# Side-chain recognition between a minibinder and a Tdi1 domain protein

Target, a T6SS immunity protein Tdi1 C-terminal domain-containing protein from Vibrionaceae: MKILYSGGLQIRSNHAQERLLNVNTFLDGELAFHNLYREVKASDFPIAQDCFGDQFFIRDNLVVKLNAETGDIDEFGCSWEQFLAWVDEDPIERLSIPNDLDLKVGQLLFAYPPFCTAEGNNACIKAIDGVELIRFHANFAKQINGE

Starting minibinder, 78 residues: MSKLEELMERLLEIGREEAEKNKNIFGDEYYPAMQEFLNFILDIIKEAEELGLSDEEKDELLSLFKKMFSKEYYFKNQ

Co-folded model of the target and the binder:
Amino acid sequence: MKILYSGGLQIRSNHAQERLLNVNTFLDGELAFHNLYREVKASDFPIAQDCFGDQFFIRDNLVVKLNAETGDIDEFGCSWEQFLAWVDEDPIERLSIPNDLDLKVGQLLFAYPPFCTAEGNNACIKAIDGVELIRFHANFAKQINGE
Amino acid sequence: MSKLEELMERLLEIGREEAEKNKNIFGDEYYPAMQEFLNFILDIIKEAEELGLSDEEKDELLSLFKKMFSKEYYFKNQ
């Protein structure tokens, strides 16, 4: 596993002790992303996540990003190495890293309430157990998409 | 104002109310609070169906709802 930008980008391995950072946690069974999200393919490799629990996959050697709350897929059209270089040019903006990020291993940021206005944002941001956040986001995405 | 505009304003108002109500939620309270918010949204969608809004109008409501979870929008408007 490799944790960059104080938890802003968390790269999984196949041997990490922490479930959140082990690829095998998310390849089969109840936590497999292709079982949690209709738009995720079984062949998508869950390489990393950002601090808010949006997921990055390798699909056909290219990076795709899952918006965890909505289930929408954003296809970046670049290799993993190109993605990493792009992020490193401005990680705060490109990963939406909040001020004073303080994540423990195994945690992700839950933003609540989810809202937007033309005038501002009032969301509270709290660190919680990352696997529980993933479960919550998947169920939430299913409900807003009528599943 | 139109029926669609009225429902869109209610969606934004619910978002603001939930923001203020739940500023200090911690731990397991996040899940019930988010489920309550989702139930309000589902009720608005059901009302749109009962009022006979078109598929395009219902898609517009859902699009507004999805923007409320956009982290790019959230951080750009700080």

The site on the target included a stretch rich in aromatic rings and prolines (F110 to C116), a helical surface (F136, F140, Q143, I144 and N145), and charged residues such as E69, D72 and K126.

All structures and outcomes described here were computed, not measured. Each mutant was made from the running best and compared with it, beginning with the starting minibinder, which could not be placed reliably on the target.

## 1. A19Y and Y31I

With A19Y and Y31I in place, the target was predicted to be engaged about as well as by the running best. Binder Y19, in helix 1, hydrogen-bonded to the backbone of target N122, and binder I31, in helix 2, lay against target F136. These contacts brought no clear advantage, and neither replacement was kept.

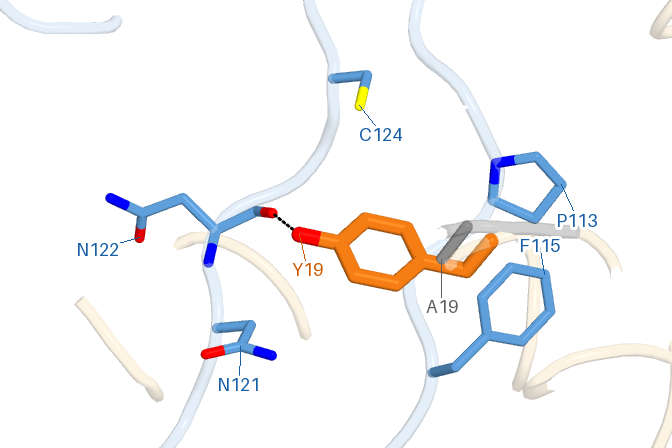
A19Y is shown near target F115, N121 and N122, with the old side chain gray, the new one orange and target residues blue. Throughout, dashed lines are the polar contacts of just the one model drawn; a bond that most other predictions lack is treated as absent in the text.

## 2. G15N and K66L

The G15N/K66L mutant was predicted to bind worse. The replacements added a polar side chain to helix 1 and removed a charge from helix 3. With no dependable pose before or after, the cause remained unclear, and both were dropped.

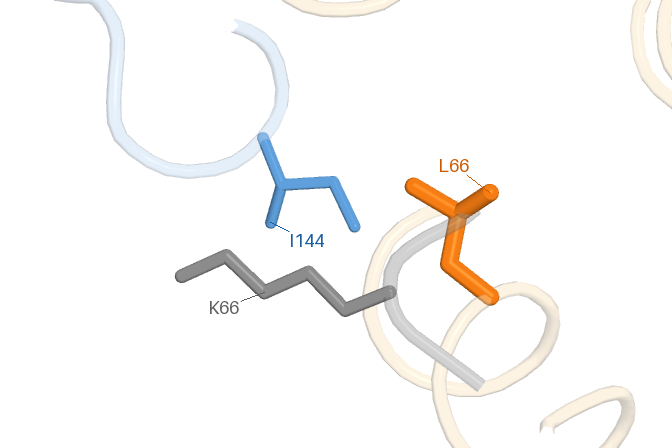
K66L is shown near target I144, with the old binder laid onto the new pose.

## 3. M34L and L38H

Taken as a pair, M34L and L38H were expected to weaken binding. Histidine made helix 2 more polar, but the binder's placement stayed uncertain, so no contact explained the decline. The pair was discarded.

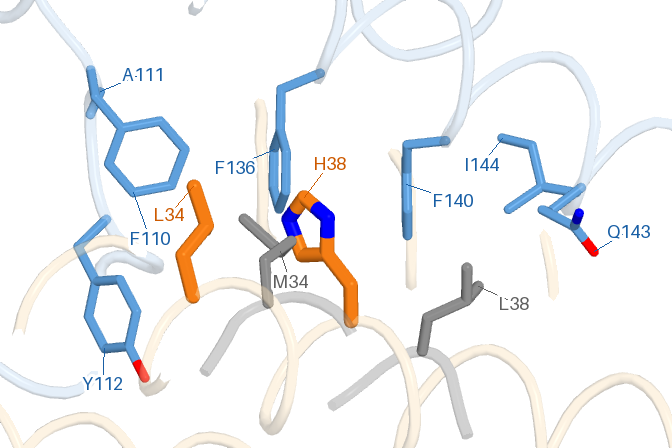
M34L and L38H are shown with target F110, Y112, F136 and F140.

## 4. E18I

Mutant E18I behaved in the model as a binder roughly equivalent to the running best. Exchanging an acid for a branched hydrocarbon in helix 1 left the pose unresolved, and the replacement was not retained.

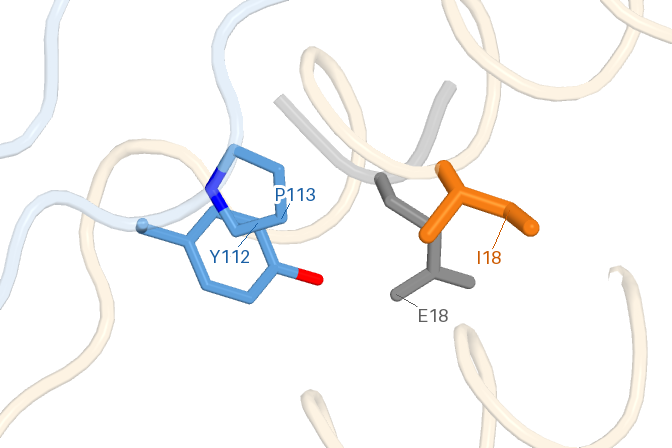
E18I is shown beside target Y112 and P113.

## 5. Y30L and F69Y

For Y30L with F69Y, the prediction was an essentially neutral change. Binder L30, in helix 2, rested on target F110 and K126, while binder Y69, in helix 3, met target E69 and F140. A definable pose did not amount to an improvement, and the starting sequence stood.

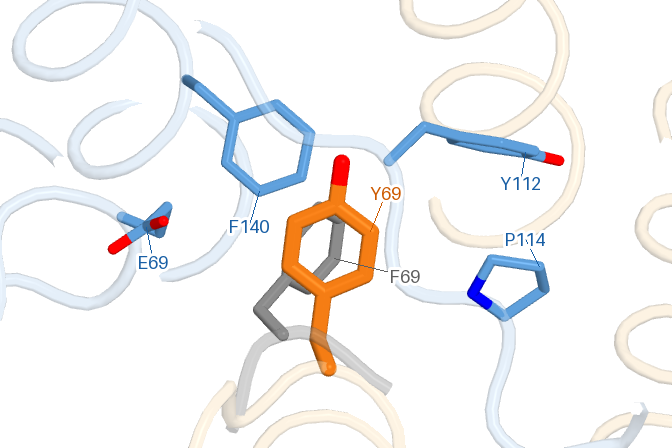
F69Y is shown with target E69, P114 and F140.

## 6. A33I and Y74F

With A33I and Y74F in place, computed binding was about that of the running best. Adding bulk to helix 2 while removing a hydroxyl from helix 4 produced no trustworthy pose, and neither replacement was adopted.

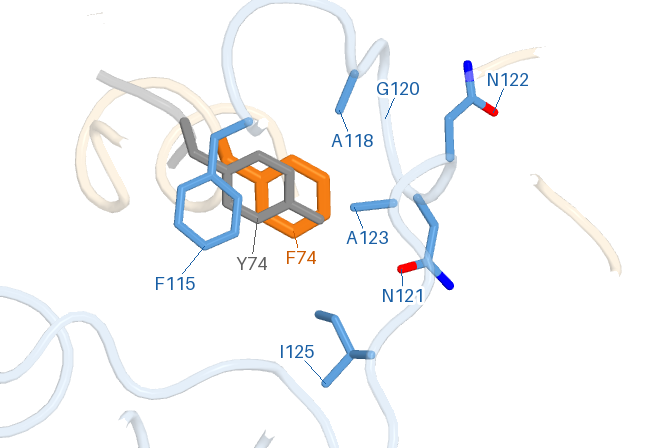
Y74F is shown near target F115, N121 and I125.

## 7. R16E and K67F

The R16E/K67F mutant was predicted to bind about as well as the running best. A reversed charge in helix 1 and a new ring in helix 3 left the complex ill defined. Both were set aside.

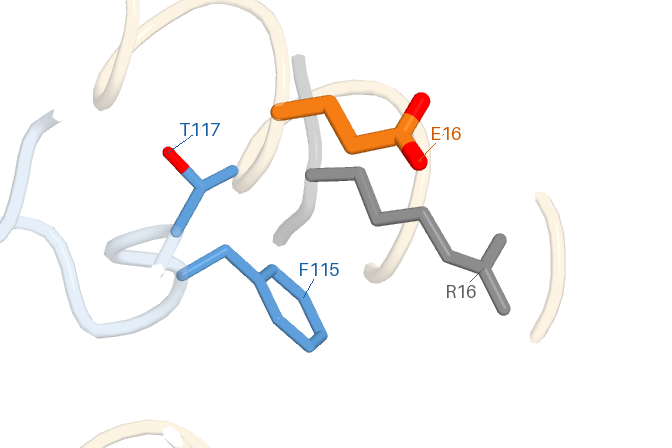
R16E is shown near target F115 and T117.

## 8. L62R and F69I

Taken together, L62R and F69I were expected to give far tighter binding than the running best. The binder now had a defined pose, with both helix 3 residues at the interface. Its R62 hydrogen-bonded to the backbone of target I144, and its I69 nestled against target T70 and F140.

Arginine can donate hydrogen bonds to the exposed carbonyls near the end of a helix, and isoleucine may have fitted where a rigid ring did not. This mutant could not apportion the credit. It became the running best.

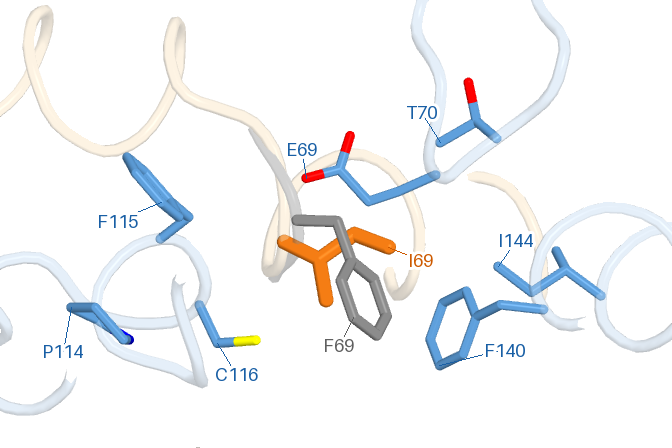
F69I is shown among target T70, P114 and F140.

## 9. F65W

Mutant F65W behaved in the model as a poorer binder and was rejected. In helix 3, binder F65 had lain against target F140 and I144. Tryptophan kept both and added target T70. Elsewhere, binder E72 gained a salt bridge to target K65, and binder Y74 a hydrogen bond to the backbone of target N121.

However, binder R62 and K66 lost their hold on target I144 and N145. The larger ring probably displaced neighbors worth more than the contacts it added.

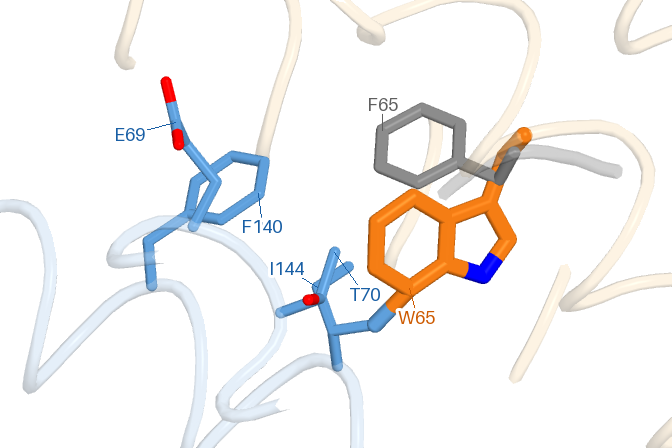
F65W is shown with target T70, F140 and I144.

## 10. E18N and I69F

For E18N with I69F, the prediction was weaker binding. Binder E18 had only grazed target Y112, and asparagine found no steady partner. Binder F69 kept target F140 but lost T70. Binder Y31 and A33 also parted from target F110 and Y112, although binder Y74 gained target A111. The result was consistent with a preference for isoleucine at position 69, without isolating it. Neither replacement was kept.

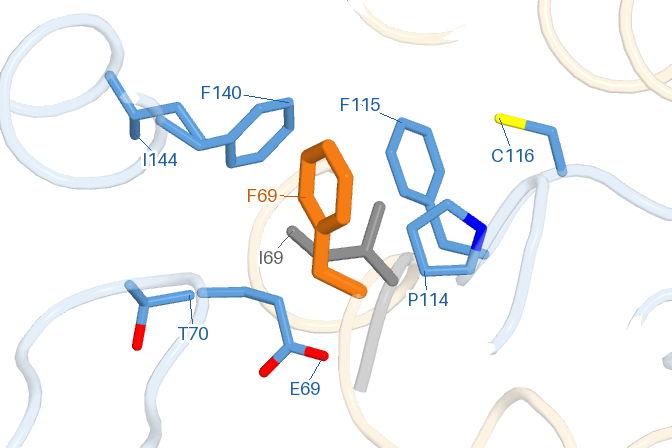
I69F is shown among target T70, P114 and F140.

## 11. K66T and Y74Q

With K66T and Y74Q in place, the target was predicted to be engaged far worse, and the pose became unreliable. Binder K66 had lain along target T70 and I144, forming a salt bridge with D72 and a hydrogen bond with N145. Binder Y74 had leaned on target F115. Threonine lacks lysine's reach and charge, and glutamine has no ring, so either loss could have mattered. Both were rejected.

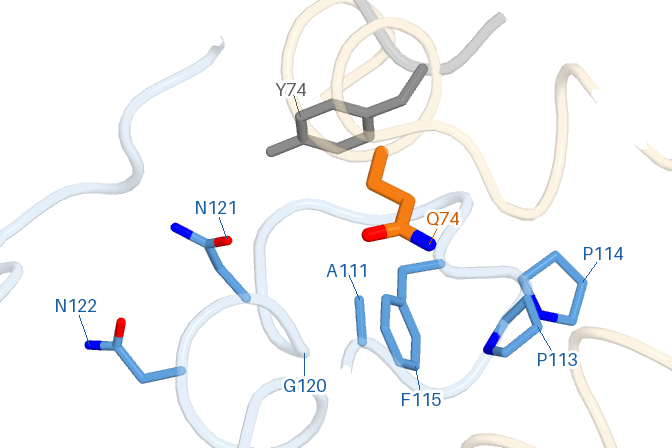
Y74Q is shown near target P113, P114 and F115.

## 12. Y30F and L38H

The Y30F/L38H mutant was computed to bind far worse and was discarded. Binder F30 preserved the tyrosine's contacts with target F110 and K126. Binder position 38 exchanged target Q143 for F136 while staying on F140, but binder M34 and I69 both lost that ring. A polar histidine plausibly disturbed this hydrophobic cluster. Both mutants containing L38H fared poorly, though neither tested it alone.

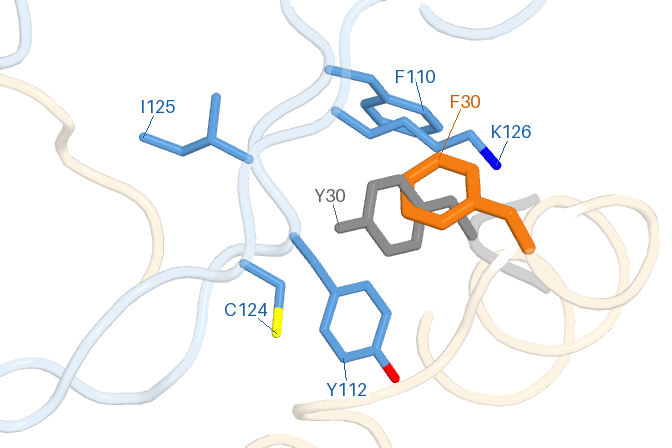
Y30F is shown with target F110, Y112 and K126.

## 13. Y30W and K71N

Considered together, Y30W and K71N were expected to loosen binding. Binder W30 extended beyond target F110 and K126 to A123, C124 and I125. In helix 4, binder position 71 traded packing against target F52 and a salt bridge with D54 for a hydrogen bond to target E69. The pose shifted, and binder N22 and A33 left target Y112. Added bulk or lost charge could have been responsible, and neither replacement was retained.

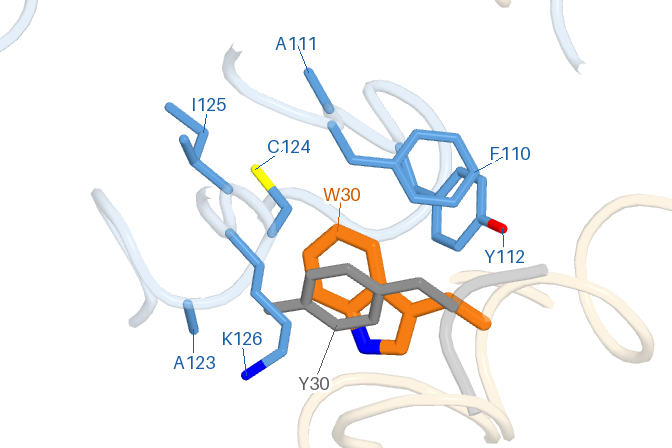
Y30W is shown with target F110 and A123 to K126.

## 14. Y30V

Mutant Y30V behaved in the model much like the running best and was not adopted. Valine kept target F110 but gave up K126, while binder N22 and A33 lost target Y112. The tolerance of these losses suggested that position 30 did not need a ring.

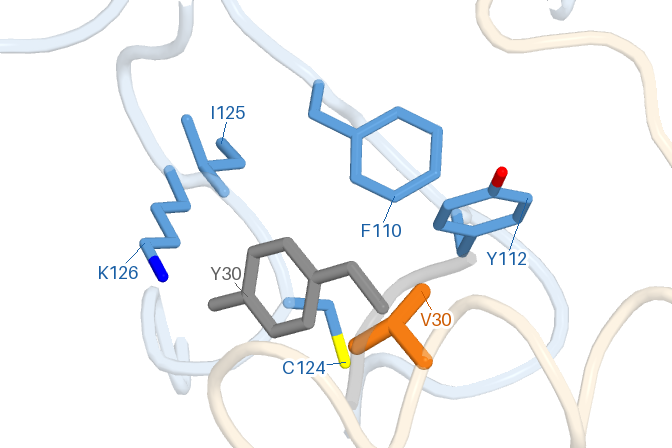
Y30V is shown with target F110, Y112 and K126.

## 15. G27Y

For G27Y, the prediction was little change in binding. The binder's loop glycine had scarcely reached target K126, whereas tyrosine lay against both K126 and I128. The extra packing may have been offset by the loss of glycine's backbone freedom. Glycine stayed.

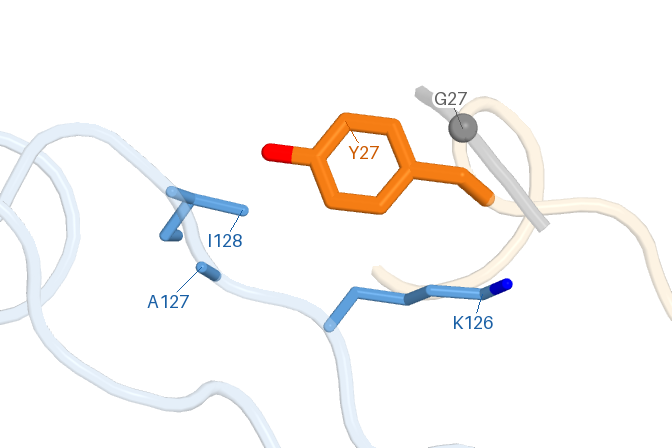
G27Y is shown beside target K126, A127 and I128.

## 16. E18Y

With E18Y in place, the target was predicted to be engaged better than by the running best. The glutamate had merely brushed target Y112, but tyrosine settled against target F115. Binder N22 and A33 likewise moved from Y112 to F115, binder K23 gained target T117, and binder M34 lost target F136.

An aromatic partner probably suited target F115 better than a carboxylate did. Isoleucine had brought no gain here, though in a binder that lacked a settled pose. E18Y was carried forward.

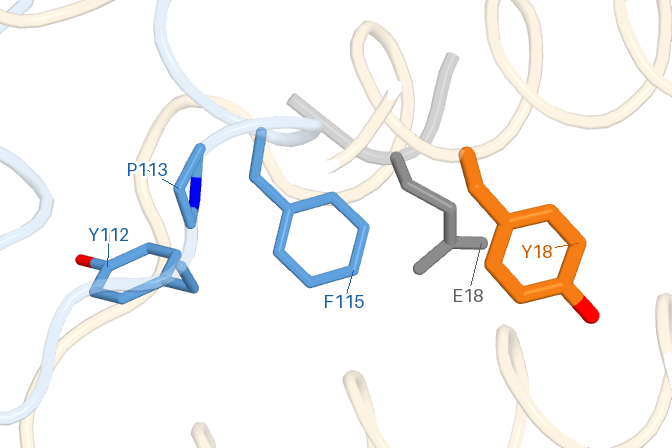
E18Y is shown with target Y112, P113 and F115.

## 17. Y30G and Y74F

The Y30G/Y74F mutant was predicted to bind better and became the running best. Binder F74 kept the contacts that tyrosine by then made with target P113, P114 and C116. Binder G30 gave up packing against target F110 and K126, only skimming F110 and Y112, while the backbone of binder G27 gained a hydrogen bond to target Y112.

Removing the side chain at position 30 may have let the loop approach more closely, and phenylalanine may have suited the nonpolar prolines. Neither effect was isolated.

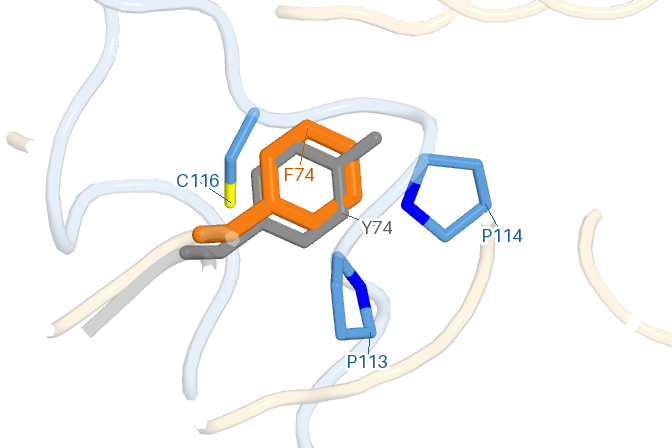
Y74F is shown against target P113, P114 and C116.

## 18. R62I

Taken alone, R62I was expected to make binding far weaker, and it was rejected. An isoleucine side chain could not replace arginine's hydrogen bond to the backbone of target I144, and it hardly reached that residue. The pose shifted, separating binder Y18 and N22 from target F115 and binder F26 from target A123. Such distant losses suggested that R62 helped orient the whole binder.

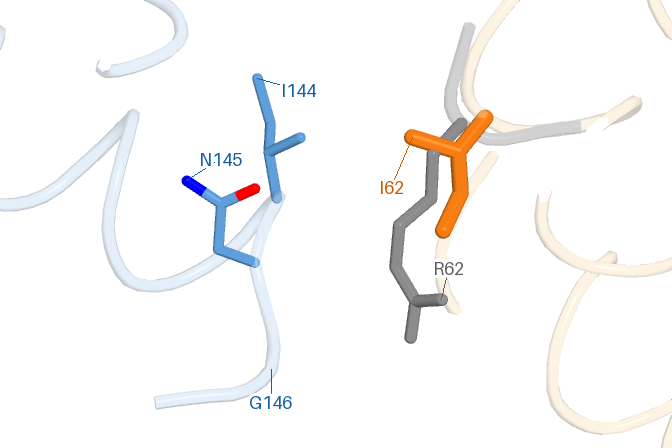
R62I is shown near target I144, N145 and G146.

## 19. I69V

Mutant I69V behaved in the model as a severely compromised binder and was not kept. Binder I69 had by then bridged target P114 and F140, whereas valine reached only F140. Binder Y18 also lost target F115, although binder K71 gained packing against target E69. One carbon apparently decided whether the side chain spanned both parts of the site.

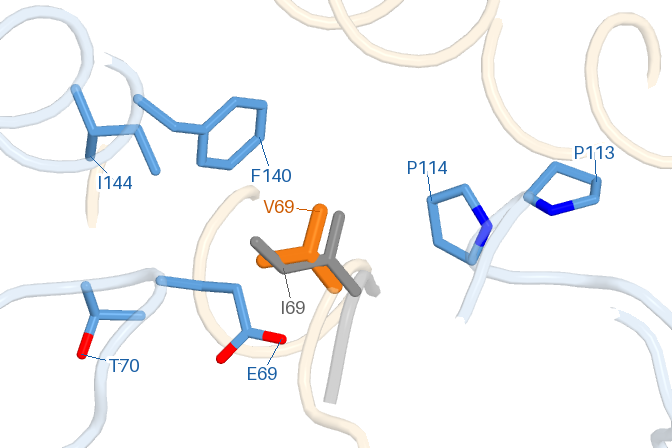
I69V is shown among target T70, P114 and F140.

## The resulting design and the target's preferences

The best design overall carried E18Y, Y30G, L62R, F69I and Y74F. It had a confidently modelled interface and was predicted to bind far better than the start.

Its sequence: MSKLEELMERLLEIGREYAEKNKNIFGDEGYPAMQEFLNFILDIIKEAEELGLSDEEKDELRSLFKKMISKEYFFKNQ

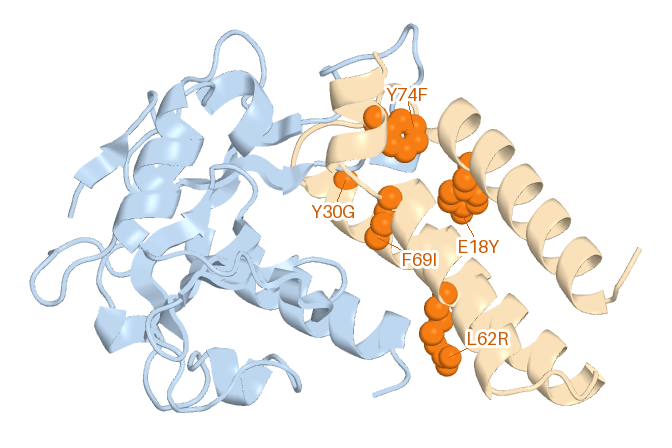
The whole final complex is shown with the target pale blue, the binder pale orange and the side chains that differ from the start as orange spheres.

The predictions favored a closely fitted hydrophobic core. Binder M34, L38, F65 and I69 surrounded target F140, with isoleucine at position 69 also reaching target P114. Beside this core, they favored a tyrosine at binder position 18 against target F115. Glycine at binder position 30 and phenylalanine at 74, the latter against the target's prolines, were favored as a pair.

Long, positively charged side chains supplied polar anchors. The clearest case was binder R62, bonded to the backbone of target I144. Binder K66 and K71, which in the final model formed salt bridges with target D72 and E69, also seemed worth preserving, although each was replaced only in a double mutant.

The predictions argued against shortening binder I69, enlarging F65 or removing the hydrogen bond donor at position 62. Less directly, they disfavored histidine at 38 and a ring at 69. Across the series, fit and well-placed polar bonds appeared to matter more than simply touching more of the target.